The antibody Fv covers a largely helical, hydrophobic surface of a peptidoglycan-binding protein from Desulfovibrio, with loops and charged residues around its rim. All structures and effects described here are computational predictions, and none has been confirmed by experiment.

Target sequence: MDSRSNQSSSAGQSNNLTRNKGAAQQIKEAQRLLTELGYDPGPVDGGYGRRTADAVKTFQRDIGSVQNGEINEELLILMRKASIAYRSLLGSQPKRQ

Starting Fv: VH: EVQLVESGGGLVQPGGSLRLSCEASEITLSRHYMNWVRQAPGKGLEWVSIIDLSGRTNYADSVKGRFTISRDNSKNTMYLQMNSLRAEDTAVYYCARLGPVIGFDFWGQGTLVTVSS VL: QSVLTQPPSVSAAPGQKVTISCSGSSSNIGSNAVSWYQQLPGTAPKLLIYDNNKRPSGIPDRFSGSKSGTSATLGITGLQTGDEADYYCGTVDVSLNAWVFGGGTKLTVL

In silico complex, binder last:
């Protein structure tokens, strides 16, 4: 009789919301890094639209990867690596008041 | 096809000034880490200067205080203003992009600067 | 004196193999990705290897790269007379906040 209570999806909604926030955070980080690296992903808003997809594919082409538009941790690691190296060239100043 | 074309090289006396230009096509310079790299005759490559997307700059110690990198976005052109020139500044000067591959993936043909009496 | 050390020259016969070393420190090769550049006579440099061992599009697989500790190596197999050039390694130095190159290696194919 209580088979429906397991489908009461408060745990399911919590899991989906957590995954959506994580995916949006990855997309937002990718958008920020792509902008820094000279691609045009559109606004840094966590929304995966055509401009973001095209920017990811162009980045993938330039590094010799499959141009599937997927944002994953491996891609983010490559973007962070480039960002860190080039910030070092600029002698990034520590943030102070 | 991406092209970077340097100009403005020539003969100049020590203590003089010169401005180099790098005009780009098929890329928007203000979206990239753009650099000057020089090569003295018969010598190796030497990094000179960088300008980033927001206009922040850095320089090799050998040119700090004498050289200024800048960009005019409306002309898609980068510049190197060279003041207080010395004989050791004699070199071919290349415009080059630091790409996402953490390396110089596009280069111009270079422009020769000769500093001599 | 270059921050990165390369042999001034190497040579081998067509069809053979050479390696070109690039020696640095923890502030450069030890911390950052290494790239290699080929400069044919009278031309601008060209990117040959990036991220230690990756080839850009159009670079044949007889060019290879590796990195161990504070040293990097460019390998060239099946040497051709068209490979005669100067070869440079390069990377970021985090102590200097600068890009640094090796002094260059002249390859002669005899």
């Amino acid at each position: 009789m209580d088979s429906r209570s397991n489908q009461s999806s408060s745990a399911g909604q919590s899991n989906n919301l957590t995954r959506n926030k994580g995916a949006a955070q990855q997309i937002k980080e990718a958008q920020r890094l792509l902008t820094e690296l000279g691609y045009d992903p559109g606004p840094v808003d966590g929304g995966y639209g055509r401009r973001t997809a095209d920017a990811v594919k162009t980045f993938q082409r330039d590094i010799g990867s499959v141009q599937n538009g997927e944002i994953n941790e491996e891609l983010l690691i490559l973007m962070r690596k480039a960002s860190i190296a080039y910030r070092s060239l600029l002698g990034s100043q520590p943030k102070r008041q | 096809e991406v092209q970077l074309v340097e100009s403005g090289g020539g003969l100049v006396q020590p203590g003089g000034s010169l401005r180099l230009s790098c005009e780009a096509s098929e890329i928007t310079l203000s979206r990239h880490y753009m650099n000057w790299v020089r090569q003295a005759p018969g010598k190796g490559l030497e990094w000179v200067s960088i300008i980033d997307l927001s206009g922040r700059t850095n320089y090799a110690d050998s040119v700090k205080g004498r050289f200024t990198i800048s960009r005019d976005n409306s002309k898609n052109t980068m510049y190197l203003q060279m003041n207080s020139l010395r004989a050791e500044d004699t070199a071919v000067y290349y415009c080059a992009r630091l790409g996402p591959v953490i390396g110089f993936d596009f280069w111009g043909q270079g422009t020769l600067v000769t500093v001599s009496s | 004196q270059s921050v990165l050390t390369q042999p001034p020259s190497v040579s081998a016969a067509p069809g053979q193999k050479v390696t070109i070393s690039c020696s640095g420190s923890s502030s450069n090769i030890g911390s950052n990705a290494v790239s290699w550049y080929q400069q044919l006579p009278g031309t601008a440099p060209k990117l040959l290897i990036y991220d230690n061992n990756k080839r850009p599009s159009g670079i044949p697989d007889r060019f290879s790269g590796s990195k161990s500790g504070t040293s990097a190596t460019l390998g060239i197999t099946g040497l051709q007379t068209g490979d005669e050039a100067d070869y440079y390694c390069g990377t970021v130095d985090v102590s200097l906040n600068a890009w640094v190159f090796g002094g260059g290696t002249k390859l002669t194919v005899l």

Numbering is sequential along each chain, and antibody residues carry the prefix VH or VL. In the starting model, CDR-H3 lies against target F59, I63, A82 and Y86, while CDR-H2 and CDR-L3 share target L89. CDR-H1 reaches the loop at target G38. Each design is built on the best design so far and compared with it.

## Design 1: VL N97D

VL N97D, in CDR-L3, leaves predicted binding about the same. The asparagine hydrogen-bonds to the backbone of target S88. Aspartate gives up that bond, stays against target G91 and forms a salt bridge with target K95, an exchange that appears to be even. The substitution is not kept.

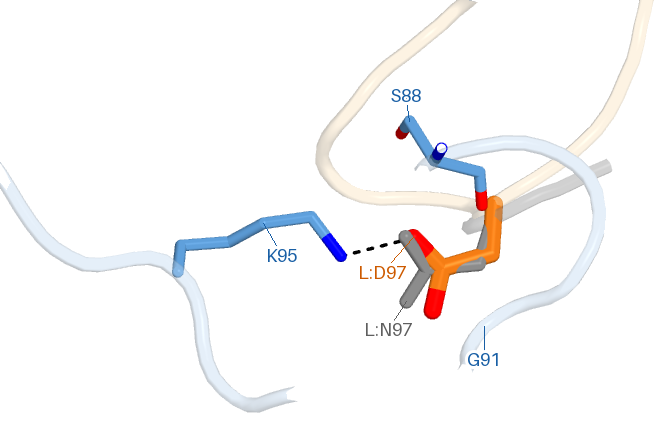
VL N97D beside target S88, G91 and K95, with the old side chain in gray, the new one in orange and target residues in blue. Throughout, dashed lines are the polar contacts of just the one model drawn; some don't hold up in repeat predictions, and the text doesn't count them.

## Design 2: VH L53D

With VH L53D in CDR-H2, the Fv is predicted to bind more weakly. Leucine rests against target E36, whereas aspartate only grazes target L37 and G38, and VH R31 and VH H32 lose hold of that glycine. A short, charged side chain is probably a poor replacement for a nonpolar one beside a glutamate. Leucine stays.

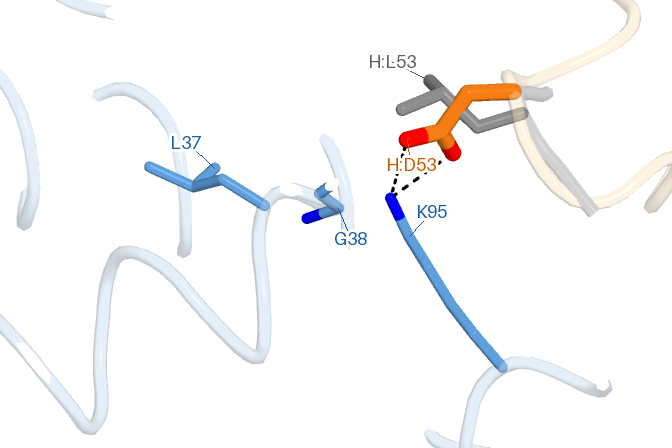
VH L53D with target L37, G38 and K95, the old binder superposed on the new pose.

## Design 3: VH G103P

VH G103P, in CDR-H3, is predicted to diminish binding. The glycine backbone hydrogen-bonds to target Y86, but proline makes no lasting contact with the target. Proline lacks an amide hydrogen and restricts the backbone, either of which could account for the lost bond. The starting Fv remains the best design so far.

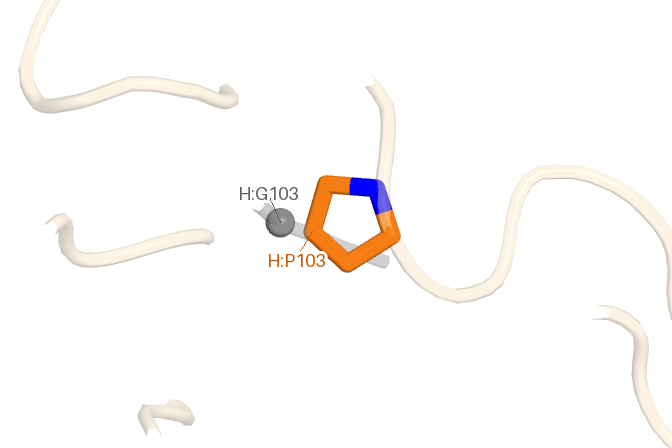
VH G103P, with no target residue near enough to be drawn.

## Design 4: VL N32F

The CDR-L1 substitution VL N32F is predicted to boost binding. Asparagine hardly reaches target A85, while phenylalanine lies against both A85 and S88. These small side chains plausibly leave room for a ring to cover the helix surface. Elsewhere, VH Y33 gains a hydrogen bond to the backbone of target E36, VH L53 shifts to target G38, and VH W47 meets target L89. This becomes the best design so far.

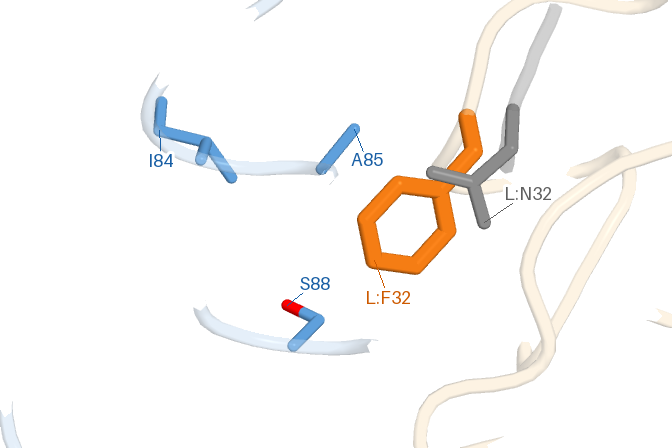
VL N32F with target I84, A85 and S88.

## Design 5: VH L53Q, VH L98I and VL N97R

Together, VH L53Q, VH L98I and VL N97R give an Fv that is predicted to bind more weakly. VH Q53 keeps the contact with target G38 and adds a hydrogen bond to the backbone of target E36. In CDR-H3, VH I98 touches target Y86 as leucine does. VL R97 stays near target G91 but loses the bond to S88. The decline cannot be assigned to any one substitution, and none is kept.

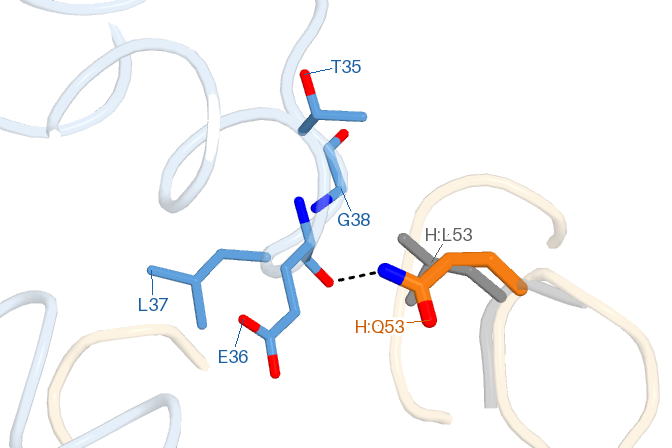
VH L53Q with target T35, E36, L37 and G38.

## Design 6: VH L53S, VL V92L and VL N97E

Combining VH L53S, VL V92L and VL N97E is predicted to diminish binding sharply. VH S53 leaves target G38 and only brushes E36. In CDR-L3, VL L92 extends the valine's contact from target A85 to L89, and VL E97 trades target S88 and G91 for a hydrogen bond to S92. Lost coverage around the target glycines may contribute, but the individual effects are unresolved. All three are discarded.

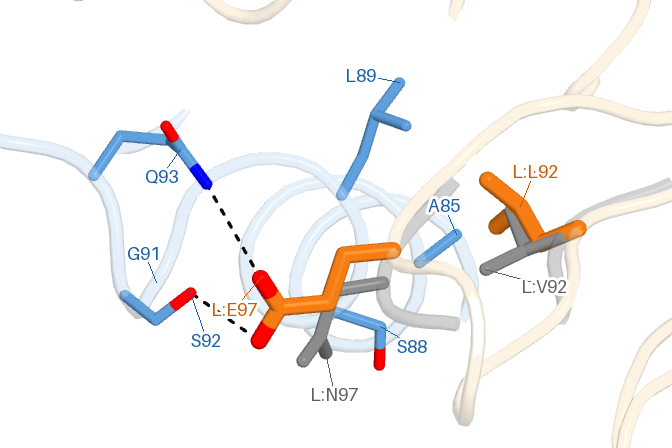
VL N97E and VL V92L with target A85, S88, L89, G91, S92 and Q93.

## Design 7: VH I102H

Weaker binding is predicted for VH I102H, in CDR-H3. Isoleucine sits against target A82 and Y86. Histidine touches A82 and A85 instead, and VL V92 loses its own contact with that second alanine. This nonpolar stretch of helix seems to suit a branched aliphatic side chain better than a polar ring, and isoleucine is retained.

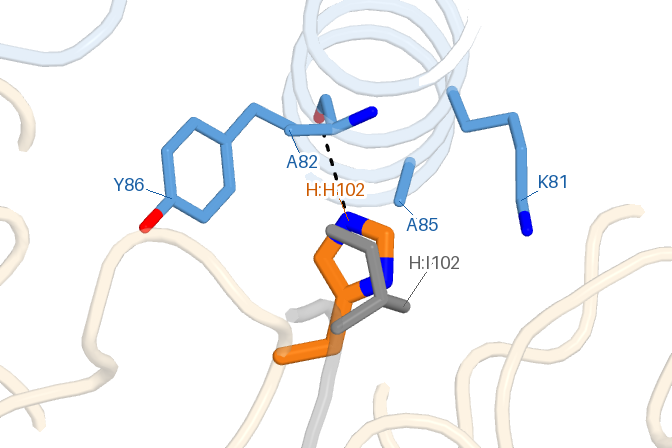
VH I102H with target K81, A82, A85 and Y86.

## Design 8: VH H32Q

An Fv carrying VH H32Q in CDR-H1 is predicted to bind more tightly. Neither histidine nor glutamine makes steady contact with the target here. VL V92 and VL W99 replace VH W47 against target L89, but the same rearrangement occurs in design 5, so the contacts do not explain the gain. VH H32Q joins VL N32F in the best design so far.

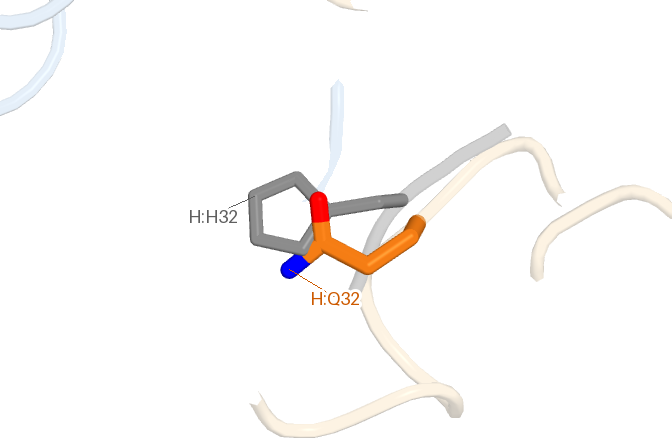
VH H32Q, which has no target residue close enough to show.

## Design 9: VL W99Y

VL W99Y, in CDR-L3, makes little difference to predicted binding. Tryptophan leans on target L89, which the smaller tyrosine scarcely reaches, while VH I102 picks up a contact with target Y86. The changes may offset each other, or the tryptophan contact may contribute little. The substitution is not carried forward.

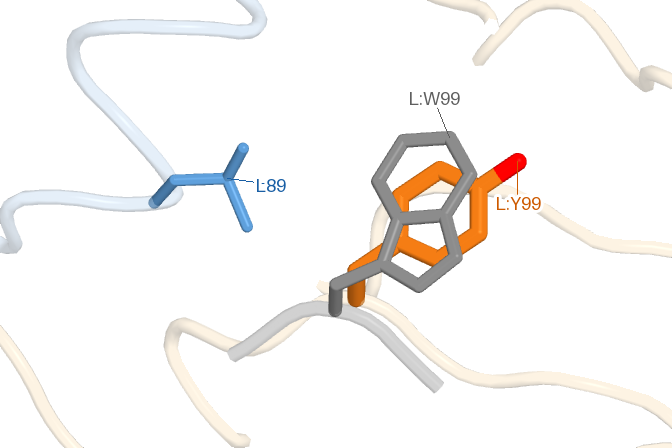
VL W99Y next to target L89.

## Design 10: VH L98I

Predicted binding is essentially unchanged by VH L98I alone. Both isomers touch target Y86 and hydrogen-bond to it through the backbone, so the position appears tolerant of a change in branching. This suggests that the other substitutions account for the decline in design 5, although the background now differs. Leucine is left in place.

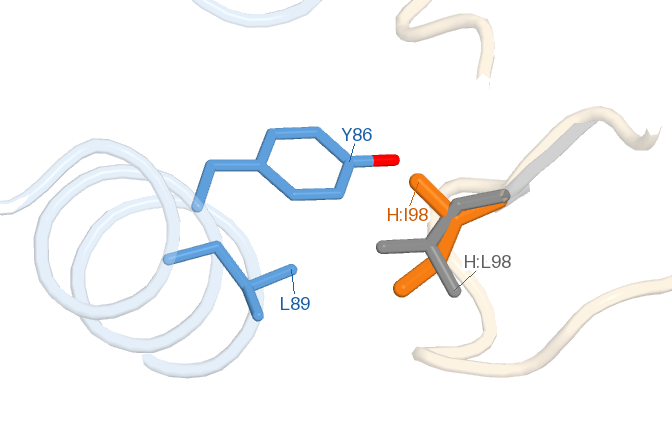
VH L98I with target Y86 and L89.

## Design 11: VH L53R

VH L53R is predicted to diminish binding. Leucine simply touches target G38, whereas arginine lies along L37 and G38 and hydrogen-bonds to the backbone of both. The richer contacts do not explain the outcome, though removing water from a charged group may cost more than the bonds return. With aspartate also unfavorable, neither charge seems to suit this position, and leucine stays.

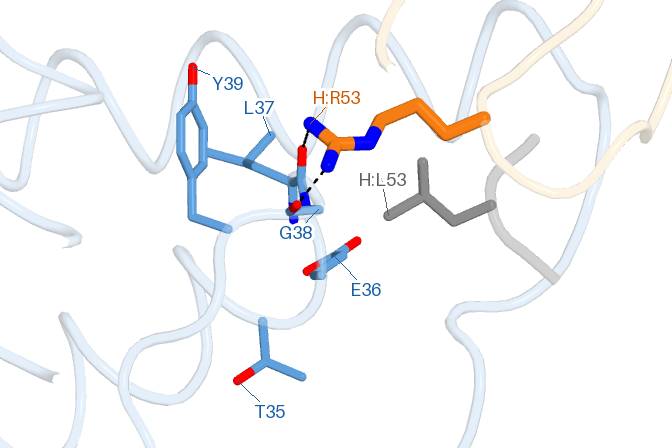
VH L53R with target T35, E36, L37, G38 and Y39.

## Design 12: VH Y33T

With VH Y33T in CDR-H1, the Fv is predicted to bind much more weakly. Tyrosine spans target L37, Y86 and L90 and hydrogen-bonds to the backbone of target E36. Threonine keeps only Y86, and is presumably too short to bridge these separate segments of the target. A new contact between VH R56 and target L90 does not make up the loss, and the substitution is dropped.

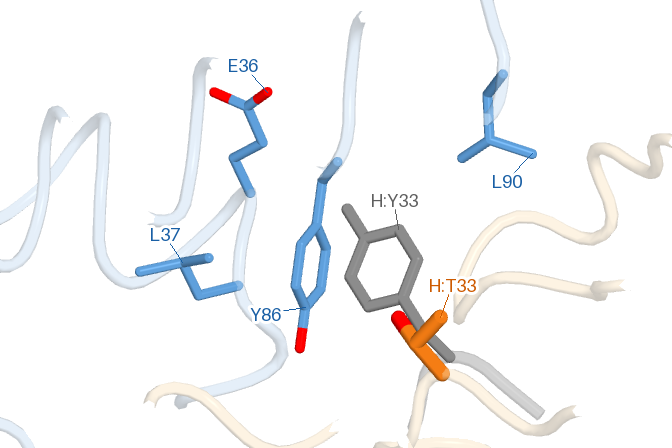
VH Y33T with target E36, L37, Y86 and L90.

## Design 13: VH L98V, VL D51Q and VL N97Q

The combination of VH L98V, VL D51Q and VL N97Q is predicted to boost binding. VH V98 preserves both the contact and the backbone bond with target Y86. In CDR-L2, VL Q51 gives up a salt bridge with target K81 and lies just within reach of I63 and L78. VL Q97 rests on target G91 in place of bonding to S88.

Nearby, VH I102 gains contact with target Y86, and the framework residue VL Y50 with target I63. Closer nonpolar packing may outweigh the lost polar bonds, but no single substitution can be credited. All three enter the best design so far.

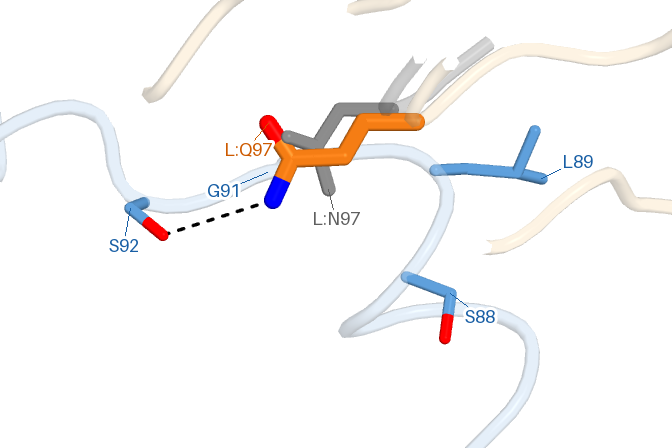
VL N97Q with target S88, L89, G91 and S92.

## Design 14: VH P100W

VH P100W, in CDR-H3, is predicted to weaken binding. Proline fits against target F59 and I63, whereas tryptophan lies among target L37, A85, Y86, L89 and L90. Despite this wider reach, VH V98 and VH G99 lose their backbone bonds to target Y86. The bulky ring probably displaces the loop from its arrangement around that tyrosine. Proline is retained.

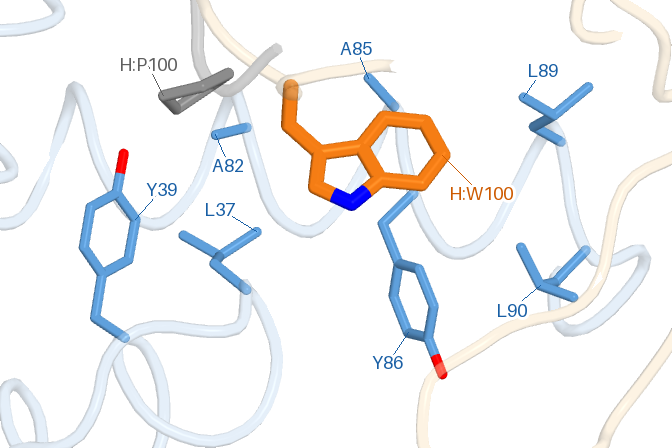
VH P100W with target L37, Y39, A82, A85, Y86, L89 and L90.

## Design 15: VL V94I

No appreciable change in binding is predicted for VL V94I, in CDR-L3. Valine only skims target S88, and the longer isoleucine makes fuller contact with it. A little extra nonpolar surface against a serine at the rim apparently adds little, and valine stays.

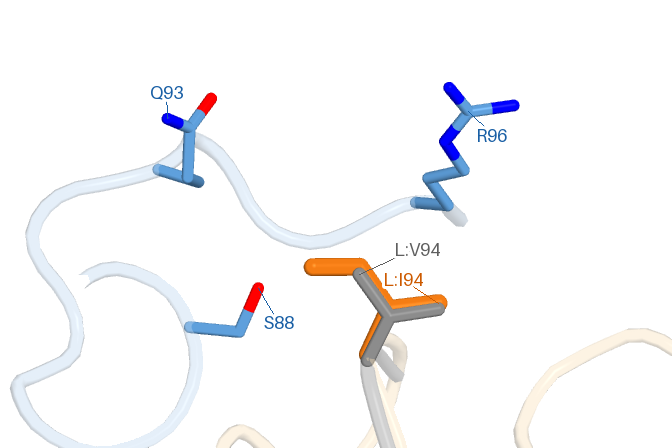
VL V94I with target S88, Q93 and R96.

## Design 16: VH Y33W

VH Y33W is predicted to diminish binding greatly. Tryptophan keeps target L37 and Y86 but loses L90 and the bond to the E36 backbone. CDR-H3 also shifts, with VH P100 leaving target F59 and I63, and VH V98 losing its bond to target Y86. Since a smaller and a larger residue both fare badly, the site likely depends on tyrosine's particular shape and hydroxyl group. Tyrosine is kept.

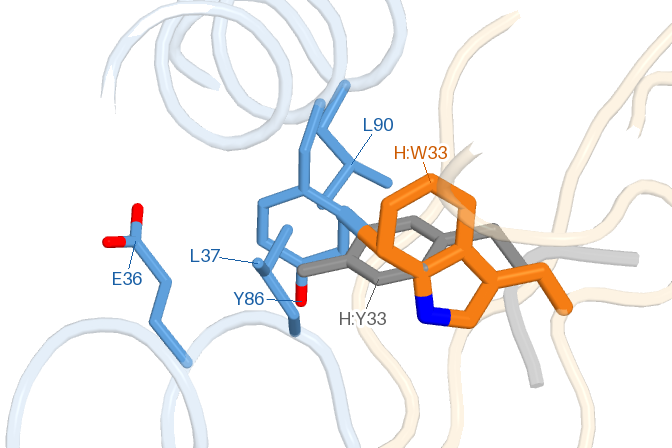
VH Y33W with target E36, L37, Y86 and L90.

## Design 17: VH G99D

The CDR-H3 substitution VH G99D yields an Fv predicted to bind far more weakly. Glycine hydrogen-bonds through its backbone to target Y86, while aspartate loses that bond and brings a negative charge close to target D62. VH V98 loses its bond too, and VH P100 leaves target F59 and I63. Repulsion and crowding may both disturb the loop. The substitution is rejected.

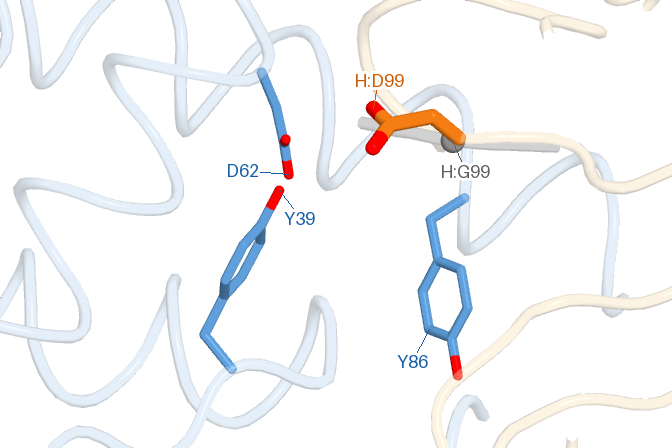
VH G99D with target Y39, D62 and Y86.

## Design 18: VL Q97H

With VL Q97H, predicted binding holds roughly level. Histidine keeps the glutamine's contact with target G91 and restores a hydrogen bond to the S88 backbone, while VL Y50 loses its packing against target I63. As in design 1, that bond does not seem decisive. Glutamine remains.

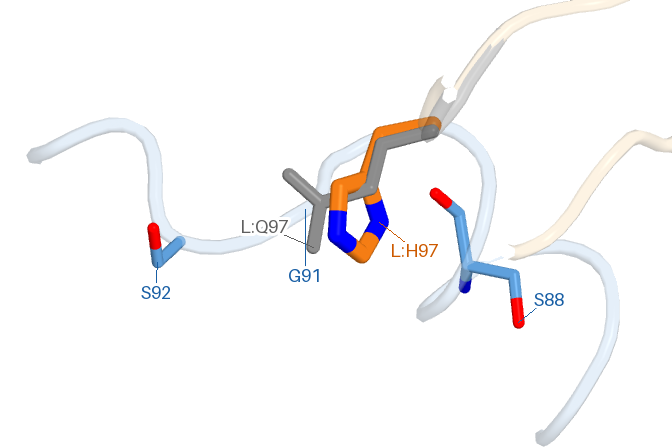
VL Q97H with target S88, G91 and S92.

## The resulting Fv and what the target favors

Design 13 is the best overall, carrying VH H32Q, VH L98V, VL N32F, VL D51Q and VL N97Q. It is predicted to bind much more tightly than the starting Fv, and its interface is modelled with confidence.

Final Fv: VH: EVQLVESGGGLVQPGGSLRLSCEASEITLSRQYMNWVRQAPGKGLEWVSIIDLSGRTNYADSVKGRFTISRDNSKNTMYLQMNSLRAEDTAVYYCARVGPVIGFDFWGQGTLVTVSS VL: QSVLTQPPSVSAAPGQKVTISCSGSSSNIGSFAVSWYQQLPGTAPKLLIYQNNKRPSGIPDRFSGSKSGTSATLGITGLQTGDEADYYCGTVDVSLQAWVFGGGTKLTVL

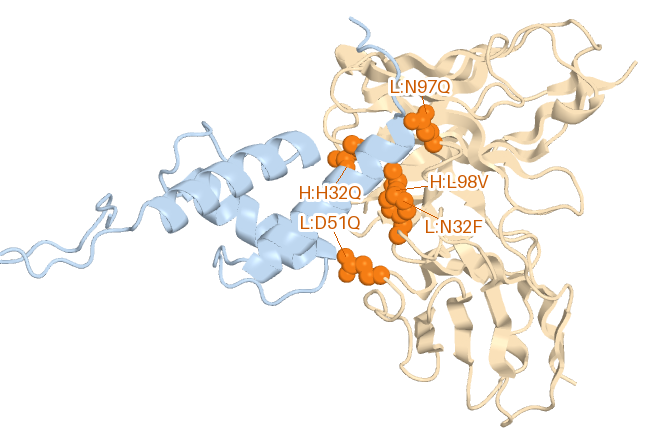
The whole final complex, with the target in pale blue, the Fv in pale orange and side chains that differ from the start as orange spheres.

The predictions favor a binder organized around target Y86. Tyrosine at VH 33 links it to target E36, L37 and L90, while CDR-H3 holds it through backbone hydrogen bonds. That loop does best with an aliphatic residue at VH 98, glycine at VH 99 and VH 103, proline at VH 100 against target F59 and I63, and isoleucine at VH 102. VH I50, VH N58, VL V92 and VL W99 surround target L89.

Toward the rim, the models prefer phenylalanine at VL 32 over target I84, A85 and S88, and leucine at VH 53. Glutamine is favored at VH 32, for reasons the contacts leave open. VL 94, VL 97 and VL 99 tolerate the single substitutions tried.

The predictions argue against resizing VH Y33, adding bulk or rigidity to CDR-H3, placing an acid near target D62, or putting a charge at VH 53. Extra hydrogen bonds and salt bridges at the rim bring no consistent predicted gain, so preserving the fit around target Y86 comes first.